An antibody Fv against the ATP synthase epsilon chain

The starting design is an antibody Fv lying across a mostly beta-stranded face of the ATP synthase epsilon chain from a Bacillota bacterium. All structures and effects on binding described here are computed, not measured at the bench.

Target: MGSLRLRIVTPHQELLDDNVEMVILPGSEGELGVYPGHIPLVTTLRDGEIQAGKGEKERRFRVSGSWAKISSEQVIVLAREAELLDGVNR

Starting design: VH: QVQLKESGPGLVAPSQSLSITCTVSGFSLTSYFVSWIRQPPGKGLEWLGVIFWNGFTAYNSAFLSRLSISKDNSKSQVFLKMNSLQTDDTAIYYCVREGDDDEYVWGAGTTVTVSS VL: DVLMTQTPLSLPVSLGDQASISCRSSQSLDSIFSGAYLEWYLQKPGQSPQLLIYKASNRASGVPDRFSGSGSGTDFTLKINRVEAEDLGLYYCFQNLYPPYTFGGGTKLEIK

Modelled complex:
């Protein structure tokens, strides 16, 4: 049962709105792992990749110009640009 | 034709709240961002915050505790509220449609004076 | 926050001169997707700012070709090839990659 709502939003569309068990963000000081119950945090992200979930349902997004709003049950990523990274032969 | 028009109180006393309405025409608030930018007298431009097409907001950290941006898509209106005004909040306040590349459109601005 | 440092603060010119304004950011404005998210604005007296250059080097619609932008990373330049009277005013650089978006301090282009 996923317990973290992850939303990834650009100026043109919402690329993701889904429940995930965790997310890894490209924080300014290194990878930032977010699990349900994380303390509130608003932070800029550096250019890099977001890992949404893990295992077979893992998705990866490339982001630039990003900002994350983190709460105990939700992560909202606002990105100037983002794309879902197409794994090989998806 | 794309237009943005700010409407505010003109004069506000210190410690009071500011409310400005930005009425837009020629585009949908569900398709564009709207930002708020101010310019104090004789000074440069200061970005305050933005509301995204889906209603999410981002704020300049200097104003985070006292600034709120909201909108009503059906009325084509964006709202700025700022609490605890001081005299250095005197400025021209602009709403700005953001978009791709050169799709930016500025309102004419509304002057807010914070004085006793 | 991304700090935008603009020089000079005042640039006196004669009409027909070339003018050059520098903008430096505290971190790279290059997108891993495309271009640099750096804009230049002109604010004429009594008017709202108007966009001149977007993504560091692209002229906005209706902007004369005597305006040109260049640069990448943290260093950007606006050049005006032959200054005309209508070009006088306040110039701002603006980054819109990393919230909060930030402006440079401005450069006043004025007659000597």
């Amino acid at each position: 049962m996923g317990s973290l709502r992850l939303r990834i939003v650009t100026p043109h569309q919402e690329l993701l709105d889904d429940n995930v068990e965790m997310v890894i963000l490209p924080g300014s000081e290194g990878e930032l792992g977010v699990y349900p119950g994380h303390i509130p945090l608003v932070t800029t992200l550096r250019d890099g990749e977001i890992q949404a979930g893990k295992g077979e349902k893992e998705r990866r997004f490339r982001v630039s110009g990003s900002w994350a709003k983190i709460s105990s049950e939700q992560v909202i990523v606002l990105a100037r640009e983002a794309e879902l990274l197409d794994g090989v032969n998806r | 034709q794309v237009q943005l028009k700010e409407s505010g109180p003109g004069l506000v006393a210190p410690s009071q709240s500011l409310s400005i309405t930005c009425t837009v025409s020629g585009f949908s608030l569900t398709s564009y961002f709207v930002s708020w930018i101010r310019q104090p007298p004789g000074k440069g431009l200061e970005w305050l915050g933005v509301i995204f097409w889906n209603g999410f907001t981002a704020y300049n950290s200097a104003f985070l505790s006292r600034l709120s941006i909201s909108k009503d898509n059906s009325k084509s209106q964006v709202f700025l509220k700022m609490n605890s005004l001081q005299t250095d909040d005197t400025a021209i306040y602009y709403c700005v449609r953001e978009g791709d590349d050169d799709e930016y459109v500025w309102g004419a601005g509304t002057t807010v004076t914070v004085s006793s | 926050d991304v700090l935008m440092t603009q020089t000079p603060l005042s640039l006196p010119v004669s009409l027909g001169d070339q003018a050059s304004i520098s903008c430096r950011s505290s971190q790279s404005l290059d997108s891993i997707f495309s271009g640099a998210y750096l804009e230049w604005y002109l604010q004429k007296p009594g008017q709202s700012p108007q966009l001149l250059i977007y993504k560091a080097s692209n002229r906005a619609s209706g902007v004369p070709d005597r305006f040109s932008g260049s640069g990448s990373g943290t260093d950007f330049t606006l050049k005006i090839n032959r200054v005309e009277a209508e070009d006088l005013g306040l110039y701002y650089c603006f980054q819109n990659l990393y919230p909060p978006y930030t402006f440079g301090g401005g450069t006043k282009l004025e007659i000597k």

Numbering is sequential along each chain. Binder residues carry VH or VL, and unprefixed residues are the target's.

VH Phe52, VH Trp53 and VH Phe56 cover a hydrophobic patch made of Val9, Pro11, Ile76 and Leu78, with VH Phe33 also against Pro11. The other side of the site is polar: VH Glu98 forms a salt bridge with Arg80, while the VL loops hydrogen-bond to Asp47, Arg80 and Glu81. Both chains touch Trp67.

VH Ala58Gly + VH Tyr59Thr is predicted to favor complex formation. The alanine rested on Trp67, whereas the glycine only grazes Trp67, Lys69 and Leu78. The tyrosine had no stable contact, and the threonine just reaches Trp67. The gains appear nearby, where VH Thr57 hydrogen-bonds to Lys69 and VH Phe52 meets Pro11. Perhaps the loop settles closer, though neither substitution can be credited alone. Both are carried forward.

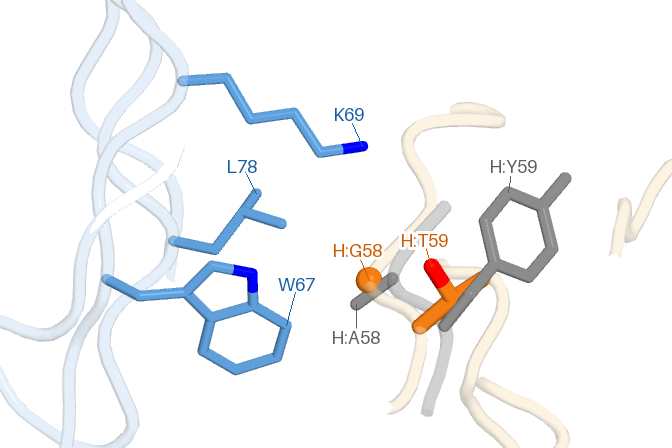
VH Ala58Gly + VH Tyr59Thr near Trp67, Lys69 and Leu78, with old side chains gray, new ones orange and target residues blue. Only one of the repeated predictions is pictured each time, with dashes for its possible hydrogen bonds; some don't hold up in repeat predictions, and the text doesn't count them.

With VH Gly58Ser, predicted binding worsens sharply. The serine lies against Trp67, but the VH Thr57 bond to Lys69 disappears and VH Phe52 leaves Val9 and Pro11. A new salt bridge from VL Lys55 to Glu81 does not compensate. Even a small side chain here may displace the loop, and the glycine stays.

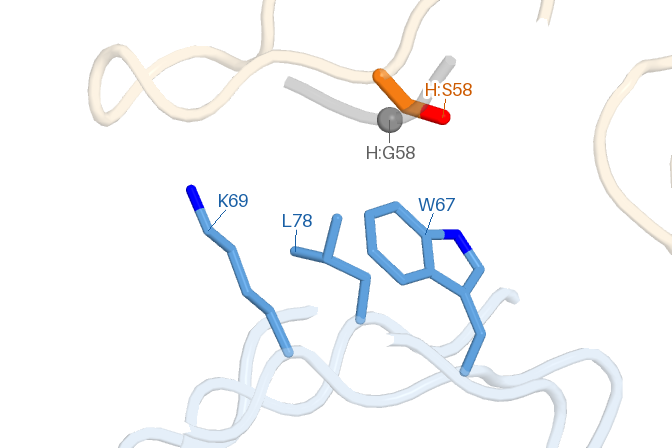
VH Gly58Ser beside Trp67, Lys69 and Leu78.

The VH Phe52Arg mutant is expected to bind the target far worse. The phenylalanine sits against Val9, Thr10, Pro11 and Leu78, while the mutant cannot be placed reliably, so there are no new contacts to read. Presumably this largely nonpolar patch accommodates a charge poorly.

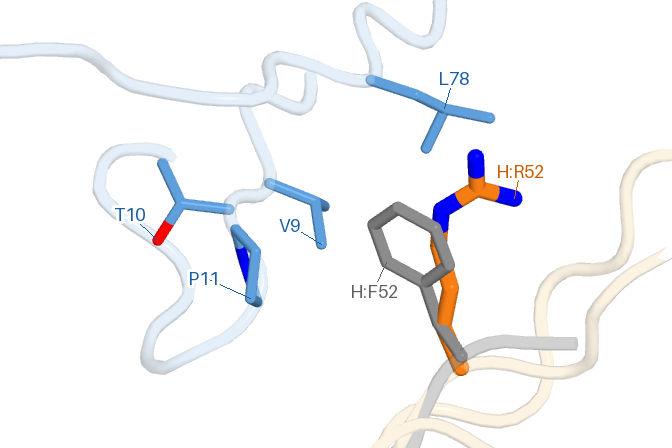
VH Phe52Arg with Val9, Thr10, Pro11 and Leu78.

For VL Asn96Leu, modelled affinity falls relative to the best design so far. A backbone hydrogen bond to Arg80 gives way to simple packing, and the VH aromatics lose contacts with Thr10, Pro11 and His12, although VL Lys55 again pairs with Glu81. Since the lost bond involves the backbone, leucine may act by shifting the loop.

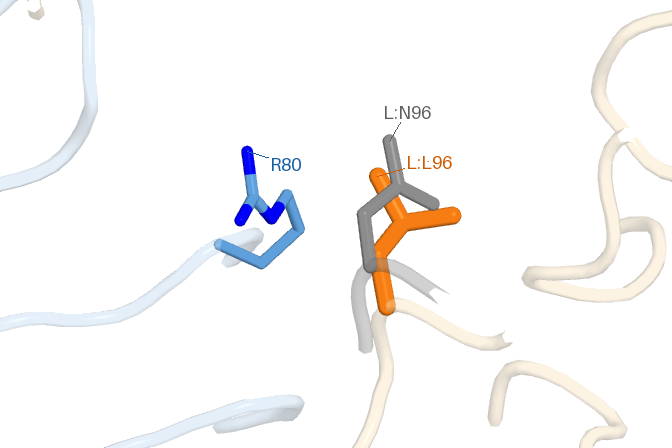
VL Asn96Leu next to Arg80.

VH Phe56Trp: a worse binder, by prediction. The indole touches the same residues as the phenyl ring, namely Arg7, Val9, Ile76 and Leu78, but neighboring VH Thr57 loses its bond to Lys69. The extra bulk seems to disturb the loop without finding new partners.

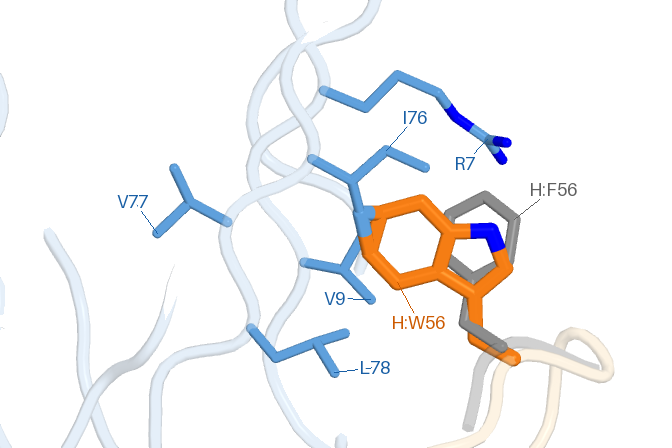
VH Phe56Trp with Arg7, Val9, Ile76 and Leu78.

VH Phe52Tyr + VH Gly58Ala is predicted to disfavor complex formation. The tyrosine keeps Val9, Thr10 and Leu78 but gives up Pro11. The alanine returns to Trp67, and the Lys69 bond is lost, as with serine. That fits a preference for glycine, though the tyrosine may share the blame.

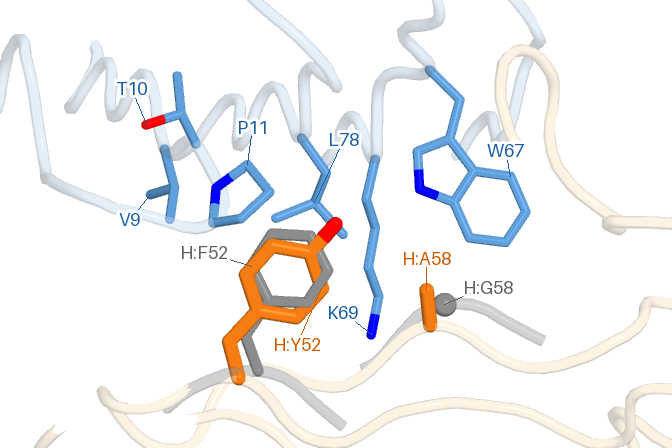
VH Phe52Tyr + VH Gly58Ala among Val9, Pro11, Trp67, Lys69 and Leu78.

With VH Phe52Tyr + VH Asn54Asp, computed binding worsens. Where the asparagine only brushed Arg7, Val9 and Glu14, the aspartate forms a salt bridge with Arg7. However, the tyrosine retains only Leu78, VH Trp53 loses its packing and hydrogen bond at Pro11, and VH Phe56 trades Arg7 for Trp67 and Lys69. The aromatic cluster appears to slide, at a cost the new charge pair does not cover.

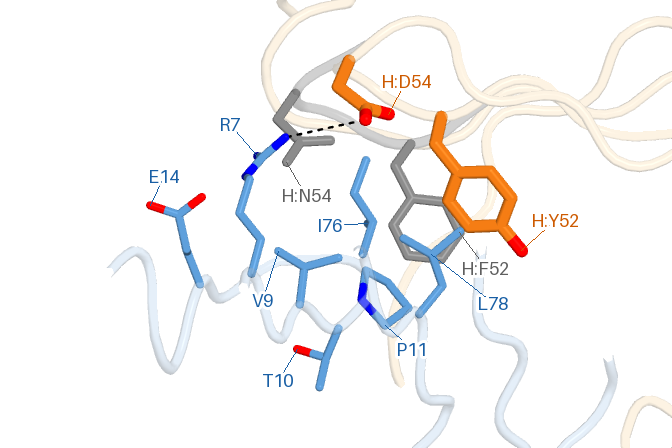
VH Phe52Tyr + VH Asn54Asp with Arg7, Val9, Pro11, Glu14 and Leu78.

The VL Tyr37His + VL Asn96Asp mutant is expected to bind about as well as the best design so far. Histidine keeps the tyrosine's hydrogen bond to Glu81 but not its packing against Arg80 and Glu81. Aspartate preserves the backbone bond to Arg80 and adds a salt bridge, and the VH Gly99 backbone also bonds to that arginine. Meanwhile the VH aromatics lose contacts at Pro11 and His12. Gains and losses may cancel, and the pair is not kept.

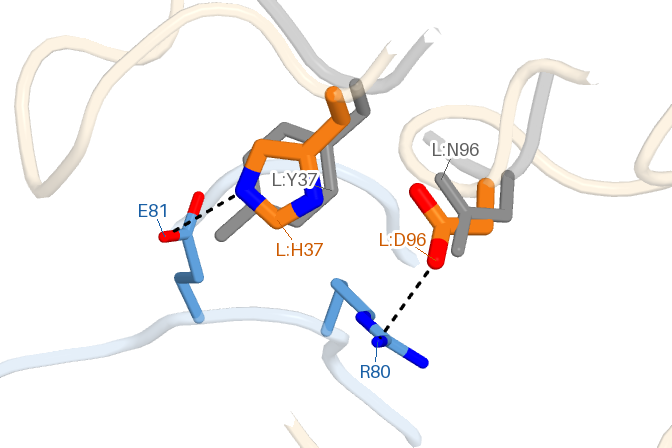
VL Tyr37His + VL Asn96Asp beside Arg80 and Glu81.

For VH Phe52Tyr + VH Gly58His, predicted affinity falls. The histidine leans on Trp67, and the tyrosine again holds only Leu78. VH Trp53 loses packing at Pro11 and His12, while VH Phe56 moves from Arg7 toward Trp67 and Lys69. Every mutant with VH Tyr52 loses that residue's Pro11 contact and fares worse, suggesting that the hydroxyl fits badly, but it is never tested alone.

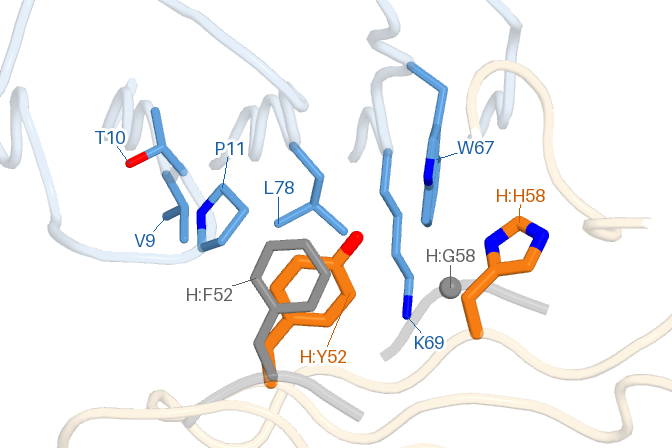
VH Phe52Tyr + VH Gly58His near Val9, Pro11, Trp67, Lys69 and Leu78.

VL Phe33Tyr: a better predicted binder. The phenylalanine spread over Arg62 to Ser64 and Glu81 to Glu83. The tyrosine touches just Glu81 and Glu83 but hydrogen-bonds to the latter. Next door, VL Ile32 leaves Asp47 and gains packing and a backbone bond at Glu81, and VL Leu97 meets Arg80. This acidic edge apparently rewards a hydrogen-bond donor over broad nonpolar contact. The substitution is carried forward.

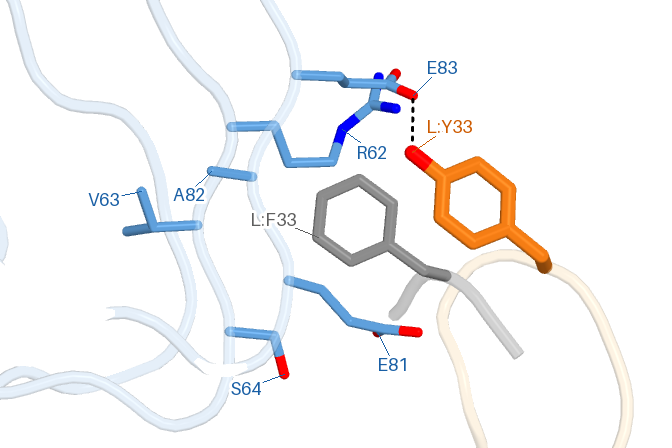
VL Phe33Tyr with Arg62, Ser64, Glu81 and Glu83.

VH Asn54Pro + VL Tyr98Arg is expected to disfavor complex formation. Proline rests on Val9, which the asparagine hardly reached. Arginine makes a salt bridge with Asp47, replacing the tyrosine's hydrogen bond there and its packing against Asp47 and Gly65. VH Thr57 also loses its backbone bond to Lys69. Either a constrained VH loop or the missing VL ring could be responsible.

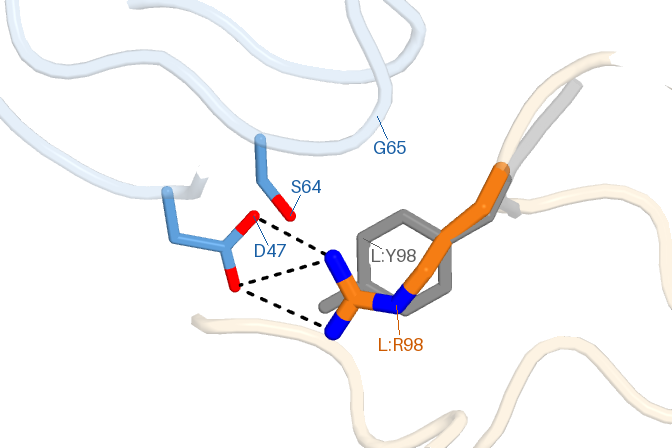
VL Tyr98Arg near Asp47, Ser64 and Gly65.

With VL Tyr37Glu, modelled binding worsens greatly. The tyrosine lay against Arg80 and Glu81 and hydrogen-bonded to the latter, whereas the mutant has no dependable bound arrangement. Repulsion from Glu81 is a plausible cause, particularly as histidine, which can still donate a hydrogen bond, was tolerated in a double mutant.

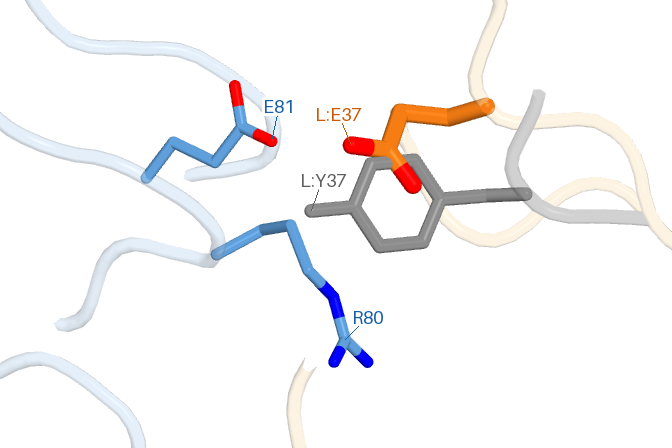
VL Tyr37Glu with Arg80 and Glu81.

The VL Ile32Leu mutant is predicted to bind about equally well. Leucine keeps the contacts with Arg62 and Glu81, including the backbone bond, and adds Ser64. Side-chain branching seems to matter little here, and the isoleucine stays.

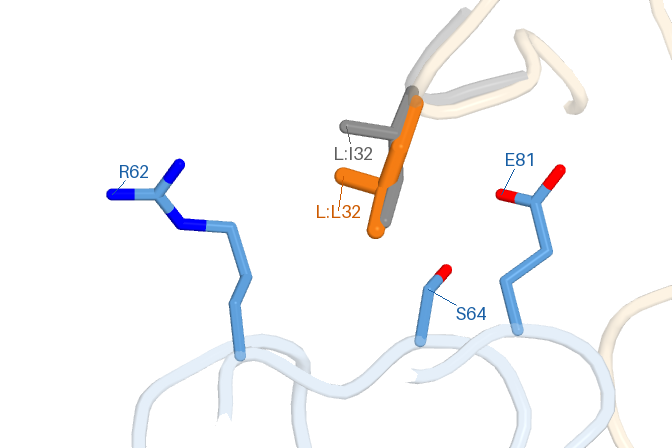
VL Ile32Leu beside Arg62, Ser64 and Glu81.

For VH Thr57Arg, computed affinity falls below that of the best design so far. Threonine holds Lys69 through both backbone and side chain. Arginine loses both bonds and merely skims Trp67, which also loses its contact with VH Trp47. A long cation is probably a poor neighbor for the lysine.

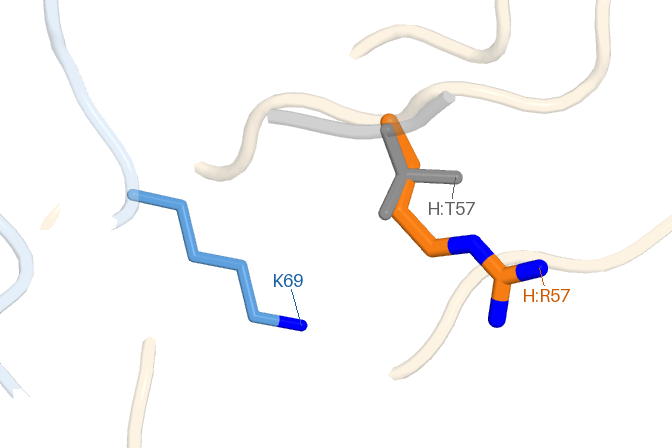
VH Thr57Arg with Lys69.

VH Phe33Leu: a far better binder, as modelled. Both side chains sit against Pro11, and the only other change is that VL Ile32 loses Arg62, so the contacts do not explain a gain this large. The leucine is kept.

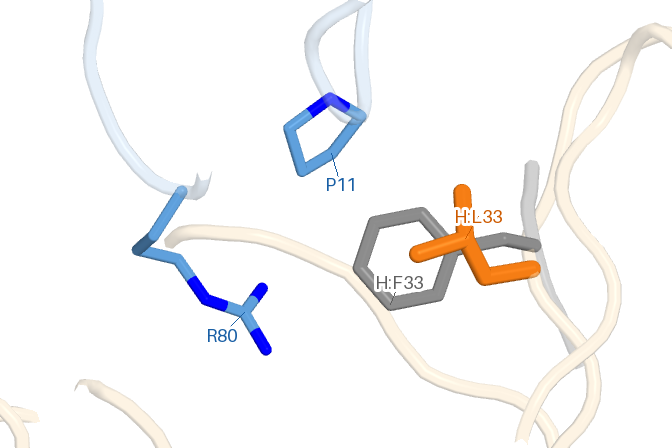
VH Phe33Leu near Pro11 and Arg80.

The best design overall carries VH Phe33Leu + VH Ala58Gly + VH Tyr59Thr + VL Phe33Tyr. It is predicted to bind far better than the starting design, and its interface is modelled with confidence.

Final design: VH: QVQLKESGPGLVAPSQSLSITCTVSGFSLTSYLVSWIRQPPGKGLEWLGVIFWNGFTGTNSAFLSRLSISKDNSKSQVFLKMNSLQTDDTAIYYCVREGDDDEYVWGAGTTVTVSS VL: DVLMTQTPLSLPVSLGDQASISCRSSQSLDSIYSGAYLEWYLQKPGQSPQLLIYKASNRASGVPDRFSGSGSGTDFTLKINRVEAEDLGLYYCFQNLYPPYTFGGGTKLEIK

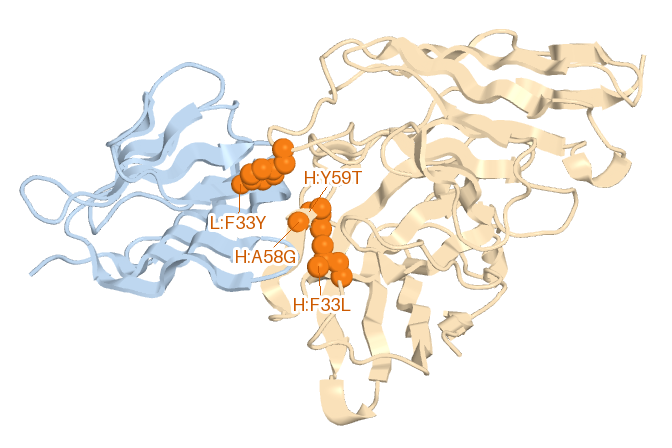
The whole final complex, with the target pale blue, the binder pale orange and side chains that differ from the start as orange spheres.

Against this target, the predictions favor nonpolar cover for Val9, Pro11, Ile76 and Leu78, supplied by VH Phe52, VH Trp53 and VH Phe56, with the smaller VH Leu33 beside Pro11. Near Trp67 and Lys69, they favor the short, hydrogen-bonding VH Thr57 followed by VH Gly58 and VH Thr59. On the polar side, they favor VH Glu98 and a polar VL residue 96 around Arg80, with VL Tyr37 and VL Tyr33 donating hydrogen bonds to Glu81 and Glu83.

They argue against arginine at VH 52 or VH 57, glutamate at VL 37, leucine at VL 96, a larger ring at VH 56 and serine at VH 58. Tyrosine at VH 52 and other side chains at VH 58 are suspect too, though seen only in combination. No mutant that adds a salt bridge improves predicted binding, so keeping the aromatic cluster seated and Lys69 bonded looks more valuable than adding charge pairs.